Mutating a nanobody against a cyanobacterial VHL beta domain protein

The target is a von Hippel-Lindau disease tumour suppressor beta domain-containing protein from Cyanophyceae: MSLKNCFWTSAVILGTFATLMPVPVLAQKKHPAEEIGIRSVNGNLSTSITFVNNRQQIVKVQWLDYRGKRKFYKTLSPSEQYDQQTYLTHPWLITDTSNNSLYLFFPDAQPRTIEIQ

The starting binder is a nanobody: QVQLQESGGGLVQAGGSLRLSCTYSGQTSSIYYLGWFRQAPGKERETVATIQVKYGIPQYADAVKGRFTISRDNAKDTVYLEMNSLKPEDTAVYYCASLNQISEGIYTRNWGQGTQVTVSS

The predicted pose of the binder on its target:
């Protein structure tokens, strides 16, 4: 009956690797893209984004400029829609009224509608 | 999860060249940007170069424009930093990083462990 003793010397090998939290980062002071220096780049492909605020709270539409800094463009009330001309290489940041980041959106080659949830 | 592993650092004389490599694995289809960063002793980490994965569009810090090139080999899941005309001021630990899309408009970022580049005069 007595089976082999199992040495759990491998327990050290199972050291906890830091796993990224699966929870979305919805209300960070600074967006991950800003932390790694993502910015607008001069480009020739004109496009557009239509922002629709489907949240119950006010949001702000902000452009990440050529230096990676936020430039305020528009405050959106609940249900408000806003058409923004832009370029393929220009990221757009959505913040709350306290300037905490909520979302980052990149344009597509074709006009797109983005519903902010 | 995306895992990043840098290699290719070392000691080189001023005017020399190095190529850094960063192999990425895991949920690689979530990667939107890849980038290289550096941190010199006593200084804050700074962006060196990034590349937007979908359209292959690079960005460079002013200090490295014309000397460094970021590129990607999609078949090898590897991003490179080709560093030419190296200066002592380029001495730093170089980090690879990714920006990953979790869902529409929601991103996270991952860092590698870093690789030392030392440029001697």
């Amino acid at each position: 009956m007595s089976l082999k003793n199992c040495f759990w010397t491998s327990a050290v090998i199972l050291g906890t690797f830091a796993t990224l939290m699966p929870v979305p980062v919805l209300a960070q002071k600074k967006h991950p893209a800003e932390e790694i220096g993502i910015r607008s780049v001069n480009g020739n492909l004109s496009t557009s984004i239509t922002f629709v605020n489907n949240r119950q709270q006010i949001v702000k539409v902000q452009w990440l400029d050529y230096r990676g800094k936020r430039k305020f463009y528009k405050t959106l009330s609940p249900s408000e829609q806003y058409d923004q001309q832009t370029y393929l290489t220009h990221p757009w940041l959505i913040t709350d009224t306290s300037n905490n980041s909520l979302y980052l959106f990149f344009p597509d080659a074709q006009p797109r509608t983005i519903e902010i949830q | 999860q995306v895992q990043l592993q840098e290699s290719g650092g070392g000691l080189v004389q001023a005017g020399g060249s190095l190529r850094l490599s960063c192999t990425y694995s895991g949920q690689t289809s979530s990667i939107y940007y890849l980038g290289w960063f550096r941190q010199a002793p006593g200084k804050e980490r700074e962006t060196v170069a990034t590349i937007q994965v979908k359209y292959g569009i690079p960005q460079y810090a002013d200090a490295v424009k014309g000397r460094f090139t970021i590129s990607r080999d999609n078949a090898k899941d590897t991003v490179y930093l080709e560093m030419n005309s190296l200066k002592p001021e380029d001495t730093a630990v170089y980090y690879c990083a990714s920006l990953n899309q979790i869902s529409e408009g929601i991103y996270t970022r991952n860092w590698g462990q870093g690789t030392q580049v030392t440029v001697s005069s």

Numbering runs sequentially along each chain, with no antibody scheme. All structures and binding effects are a model's estimates, not measurements.

The binder's CDR3 lies against the target's helix at P32 to I36 and its strand at Y103 to F105. CDR1 touches target I38 and F106, while CDR2 reaches target R39, L88, T89 and D108. Mutated residues are always the binder's. Each variant is built on the running best, and its mutations are dropped unless described as kept.

Could you check whether Y33->V + I106->R gives the target a stronger partner than the starting design? Y33 in CDR1 rests on target I38 and F106, and I106 in CDR3 on target Y103.

Result: Yes, a stronger partner is predicted, and both mutations are kept. V33 meets target I36 and I38, R106 stays on target Y103, and framework T47 gains a hydrogen bond to the target backbone. Valine may fit more easily, but either mutation could be responsible.

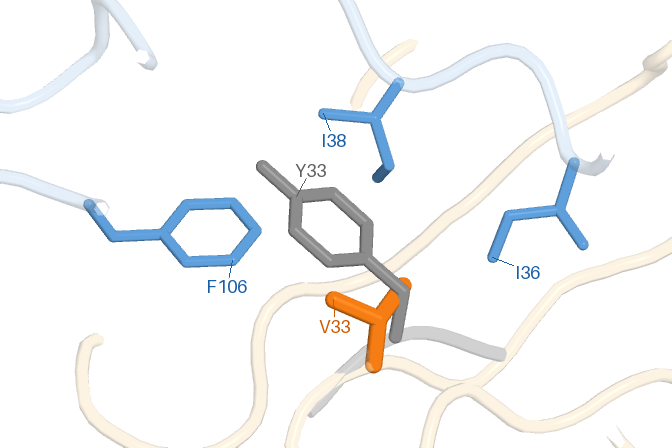
Y33->V beside target I36, I38 and F106, with the old side chain gray, the new one orange and target residues blue. The close-ups each come from a single predicted structure, whose polar contacts are dashed; the text counts only contacts that most of the models share.

What is the expected affinity change for E104->A + G105->L? In CDR3, E104 forms a salt bridge with target R112, and G105's backbone hydrogen-bonds to target H31 and L104.

Result: A large expected decrease. All those bonds vanish, and L105 leans on target Y103 instead. Losing either the charge or glycine's close approach could explain it.

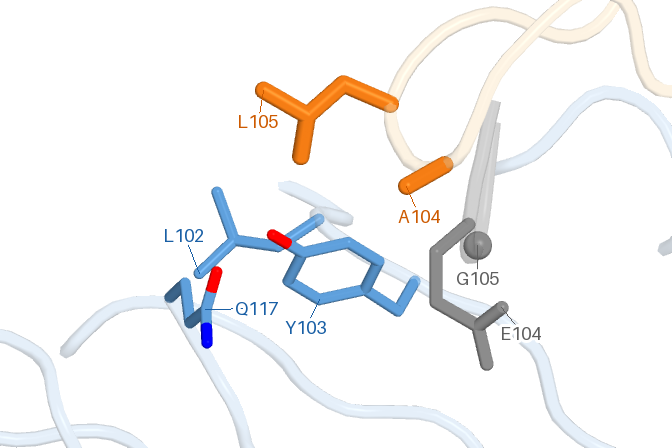
E104->A + G105->L near target L102, Y103 and Q117, with the old binder overlaid on the new pose.

Does T108->D make a better or a worse binder? T108 in CDR3 only grazes target P32.

Result: Neither; predicted binding stays comparable. Aspartate is just as peripheral, which probably makes its charge unimportant.

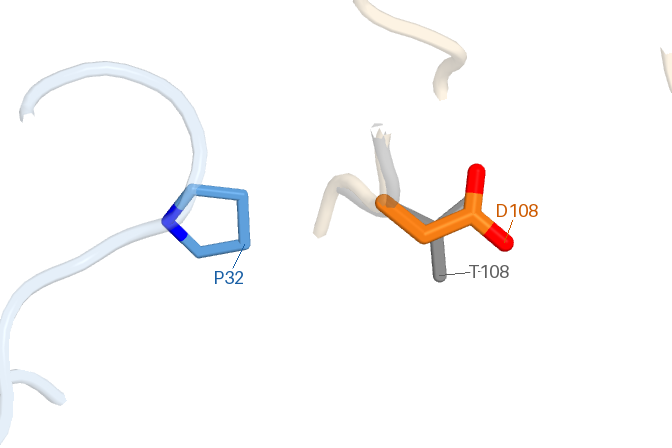
T108->D beside target P32.

Is the R109->E variant a stronger binder than the running best? R109 in CDR3 lies on target P32, E35 and I36, forming a salt bridge with E35.

Result: No, it is modelled as equivalent. E109 touches only target I36, so the salt bridge appears to be worth little.

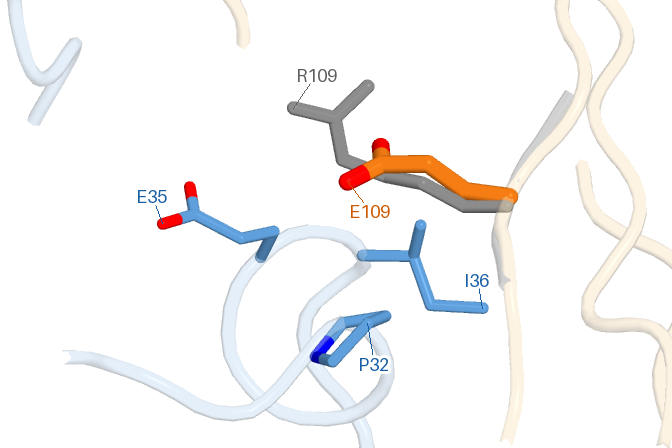
R109->E beside target P32, E35 and I36.

Can Y32->P + G105->D out-bind the running best? Y32 in CDR1 sits against target F106, and G105 makes its backbone bonds to target H31 and L104.

Result: No, it falls far short in the prediction. P32 of the binder makes no stable contact, and D105 trades both bonds for contact with target Y103. Replacing glycine is again suspect, though proline may contribute.

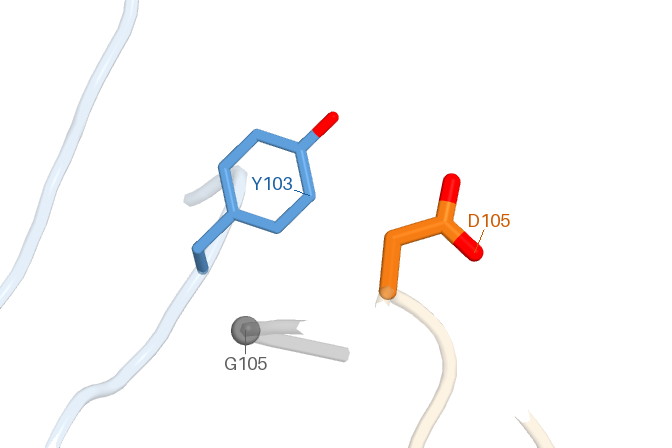
G105->D beside target Y103, with the old binder overlaid on the new pose.

Following Y55->H + R109->H, how does the binder compare with the running best? Y55 in CDR2 touches target L88 and hydrogen-bonds to target D108 and A109, while R109 pairs with target E35.

Result: It is predicted to bind comparably. H55 retains only target L88. H109 hydrogen-bonds to target E35 and still covers P32 and I36, while framework W111 gains contact with I36. Gains and losses may cancel.

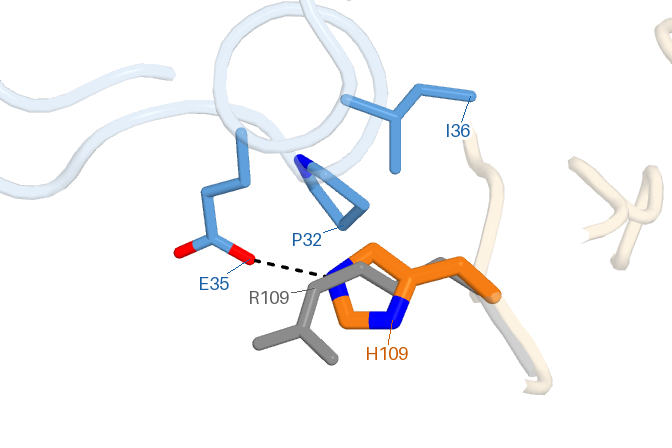
R109->H beside target P32, E35 and I36.

Does Q52->M give the target a stronger partner? Q52 in CDR2 just brushes target F106.

Result: No, a weaker one is predicted. Methionine settles against target F106, but binder K54 loses its salt bridge to target D108, and binder T47 and I57 lose contacts too. The longer side chain may displace its neighbours.

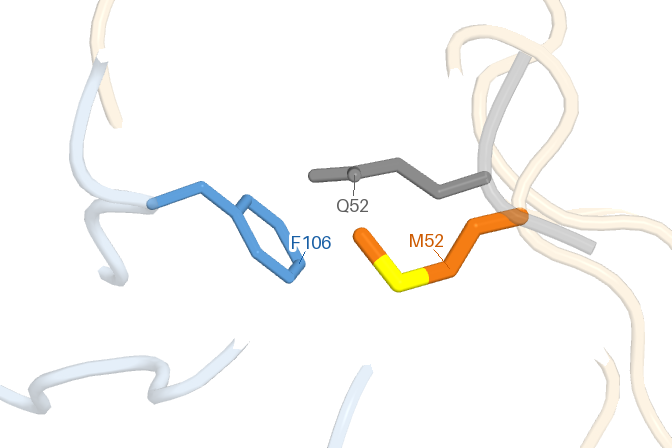
Q52->M beside target F106.

What affinity change is expected for R109->V? The arginine spans target P32, E35 and I36.

Result: A predicted increase, and V109 is kept. Valine gives up the salt bridge but holds target P32 and I36, and binder W111 joins it on I36. This nonpolar face of the helix seems to suit a compact hydrophobic residue.

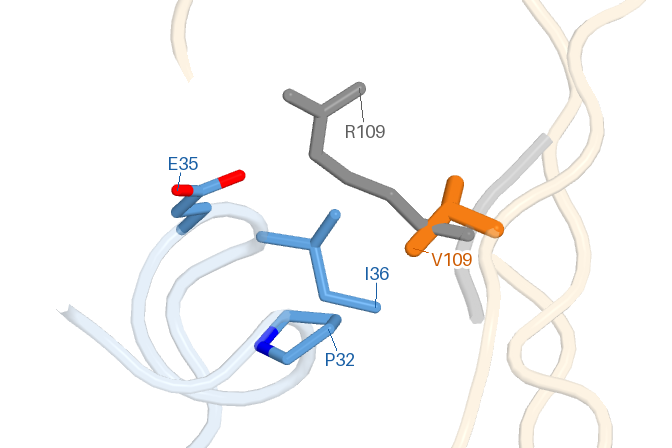
R109->V beside target P32, E35 and I36.

Would Y55->R + R106->V make a better or a worse binder? Y55 contacts target L88, D108 and A109. R106 lies on and hydrogen-bonds to target Y103, near the like-charged target R55.

Result: A worse binder, as computed. Binder R55 keeps only target L88, V106 still touches target Y103, and binder I57 leaves target L88 and T89. Histidine at 55 was tolerated in its pairing, so a disturbance to I57 or the change at 106 may matter more than the lost tyrosine bonds.

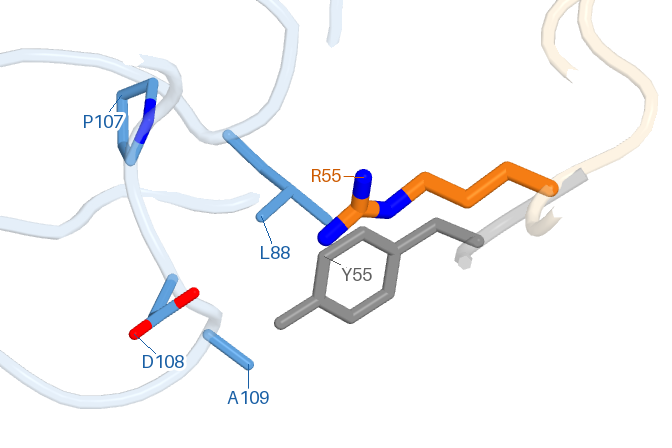
Y55->R beside target L88, P107, D108 and A109.

Is Q59->V + L99->W stronger than the running best? Q59 in CDR2 hydrogen-bonds to the backbone of target G37 and R39. L99 in CDR3 nestles among target P32, A33, I36 and F106.

Result: No, it is predicted to be much weaker. Valine cannot make those side-chain bonds. W99 reaches more of the target, but binder G105 loses its bond to target H31 and Y107 leaves target F106. Crowding and lost bonds are both plausible causes.

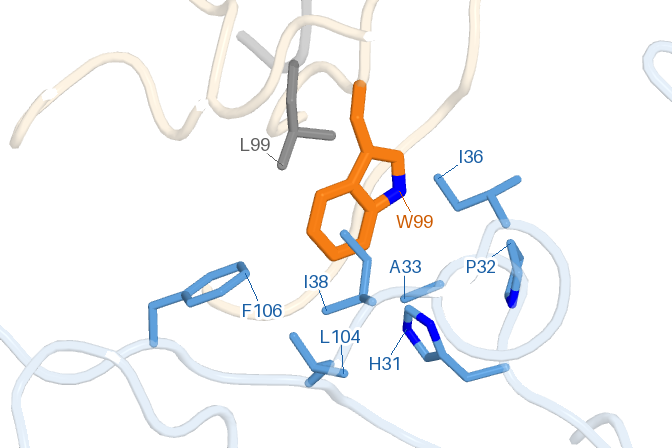
L99->W among target H31, P32, A33, I36, I38, L104 and F106.

Can L99->V + V109->T out-bind the running best? Both old residues touch target P32 and I36, and L99 also meets A33 and F106.

Result: No, its modelled binding falls far short. Both replacements lose target P32, and V99 also loses target F106. A shorter side chain and a more polar one probably leave the helix poorly covered.

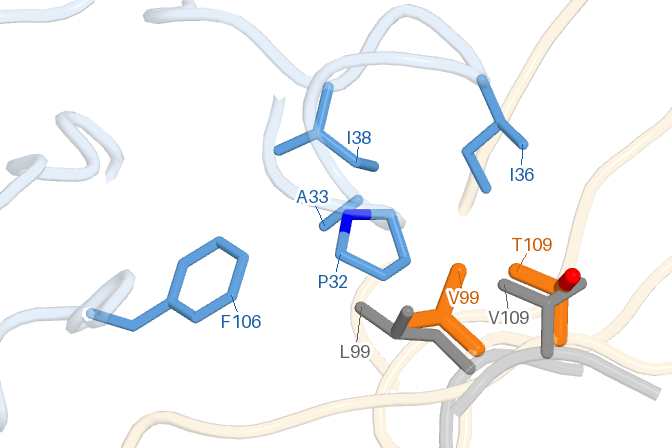
L99->V + V109->T near target P32, A33, I36, I38 and F106.

Following V33->Y + R106->I, which restores two starting residues, how does the binder compare? V33 touches target I38, and R106 hydrogen-bonds to target Y103.

Result: It is predicted to bind worse. Y33 regains target F106 while binder L99 loses it, hinting at competition for space. I106 touches target Y103 without the hydrogen bond, so the cause remains ambiguous.

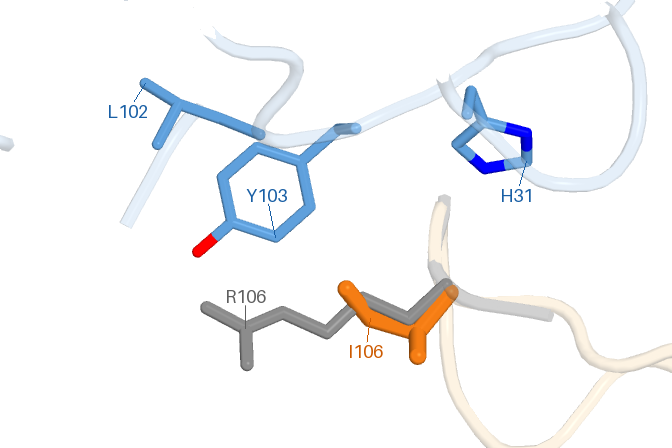
R106->I beside target H31, L102 and Y103.

Could you check whether Y32->A gives the target a stronger partner? The tyrosine rests against target F106.

Result: Yes, the prediction is a stronger partner, and A32 is kept. Alanine makes no lasting contact, but binder Q52 now lies against target F106. Removing the ring may let neighbours settle, although the contacts explain little of the gain.

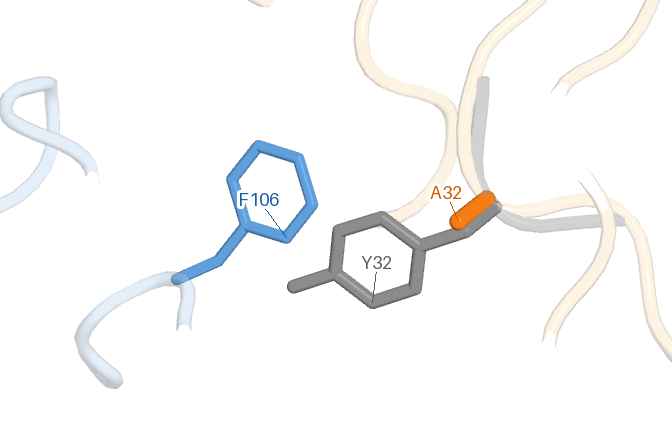
Y32->A beside target F106.

What is the expected affinity change for I57->R? I57 in CDR2 covers target L88 and T89.

Result: An expected decrease. Arginine hydrogen-bonds to the backbone of target N42 and keeps T89, but leaves L88. Binder Y55 and Q59 also lose contacts, suggesting that a compact nonpolar residue seats this loop better.

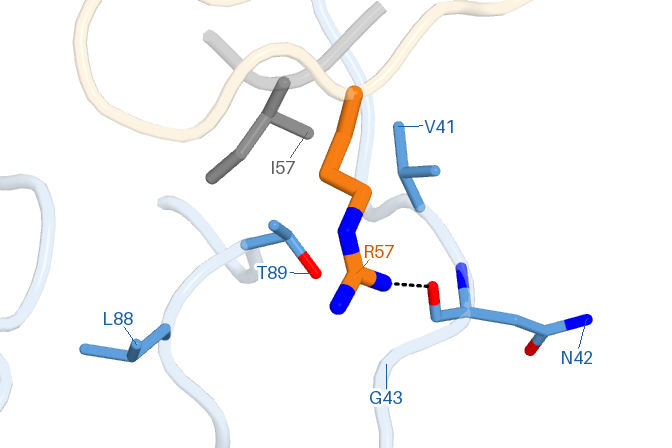
I57->R near target V41, N42, G43, L88 and T89.

Does T50->S + G105->S make a better or a worse binder? T50 in CDR2 skims target I36 and I38, and G105 bonds to target H31 and L104.

Result: A much worse binder is predicted. S50 remains marginal. S105 touches target Y103 but loses both backbone bonds, and binder E104 parts from target R112. Even serine seems too large here, although G105 is never mutated alone.

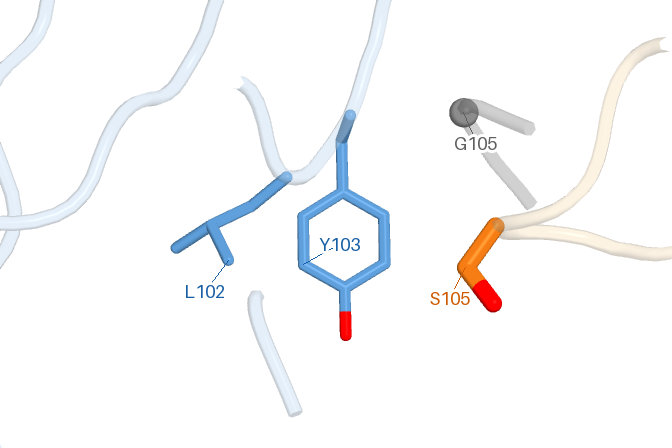
G105->S beside target L102 and Y103, with the old binder overlaid on the new pose.

Is R106->Q + Y107->F stronger than the running best? R106 lies on target Y103, and Y107 in CDR3 on target H31, L104 and F106.

Result: No, it is computed to be equivalent. Both replacements keep those contacts, so the arginine's charge and the tyrosine's hydroxyl appear dispensable.

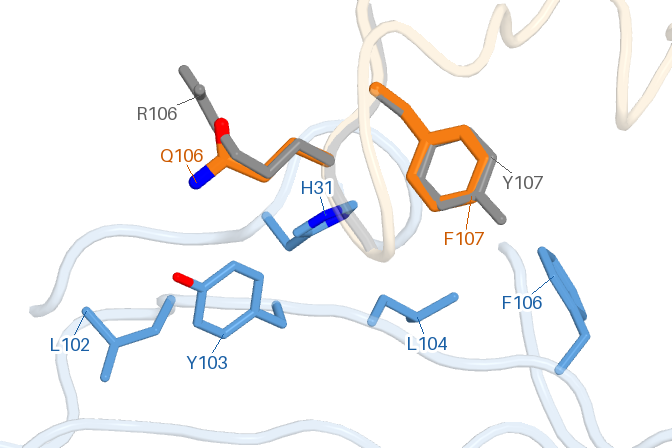
R106->Q + Y107->F near target H31, L102, Y103, L104 and F106.

Can K54->E + R106->F out-bind the running best? K54 in CDR2 forms a salt bridge with target D108, and R106 rests on target Y103.

Result: No, it is predicted to fall short. Binder F106 still meets target Y103, but E54 puts a negative charge beside target D108. Repulsion is the likelier cause, though it is not tested separately.

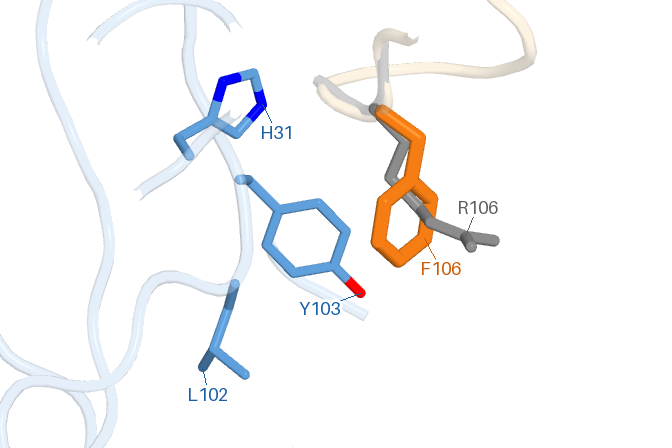
R106->F beside target H31, L102 and Y103.

The best design overall carries Y32->A + Y33->V + I106->R + R109->V. It has a confidently modelled interface and is predicted to bind far better than the start: QVQLQESGGGLVQAGGSLRLSCTYSGQTSSIAVLGWFRQAPGKERETVATIQVKYGIPQYADAVKGRFTISRDNAKDTVYLEMNSLKPEDTAVYYCASLNQISEGRYTVNWGQGTQVTVSS

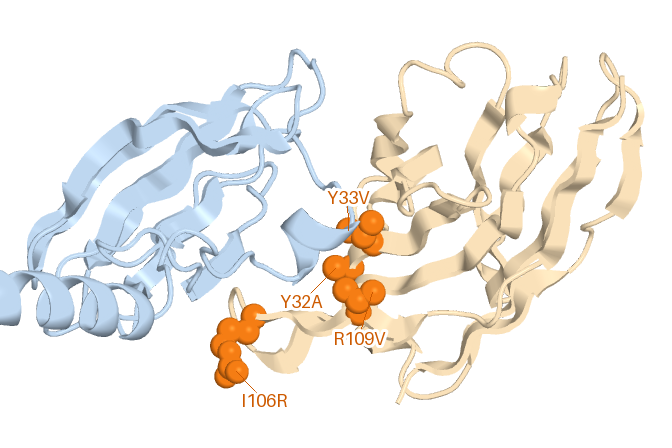
The final complex, with the target pale blue, the binder pale orange and side chains that differ from the start as orange spheres.

The predictions favor a binder that covers the target's P32, A33 and I36 with moderately sized hydrophobic residues, here L99 and V109. They favor glycine at 105 for backbone bonds to target H31 and L104, and an aromatic ring at 107. In CDR2, isoleucine at 57 suits target L88 and T89, and glutamine at 59 bonds to the target backbone. Binder K54 and E104 supply opposite charges for target D108 and R112. Small residues suit 32 and probably 33, while 106 and 108 allow some variety.

The predictions argue against methionine at 52 and arginine at 57. Judging from paired mutations, they also discourage any side chain at 105, tryptophan or valine at 99, and an acid facing target D108.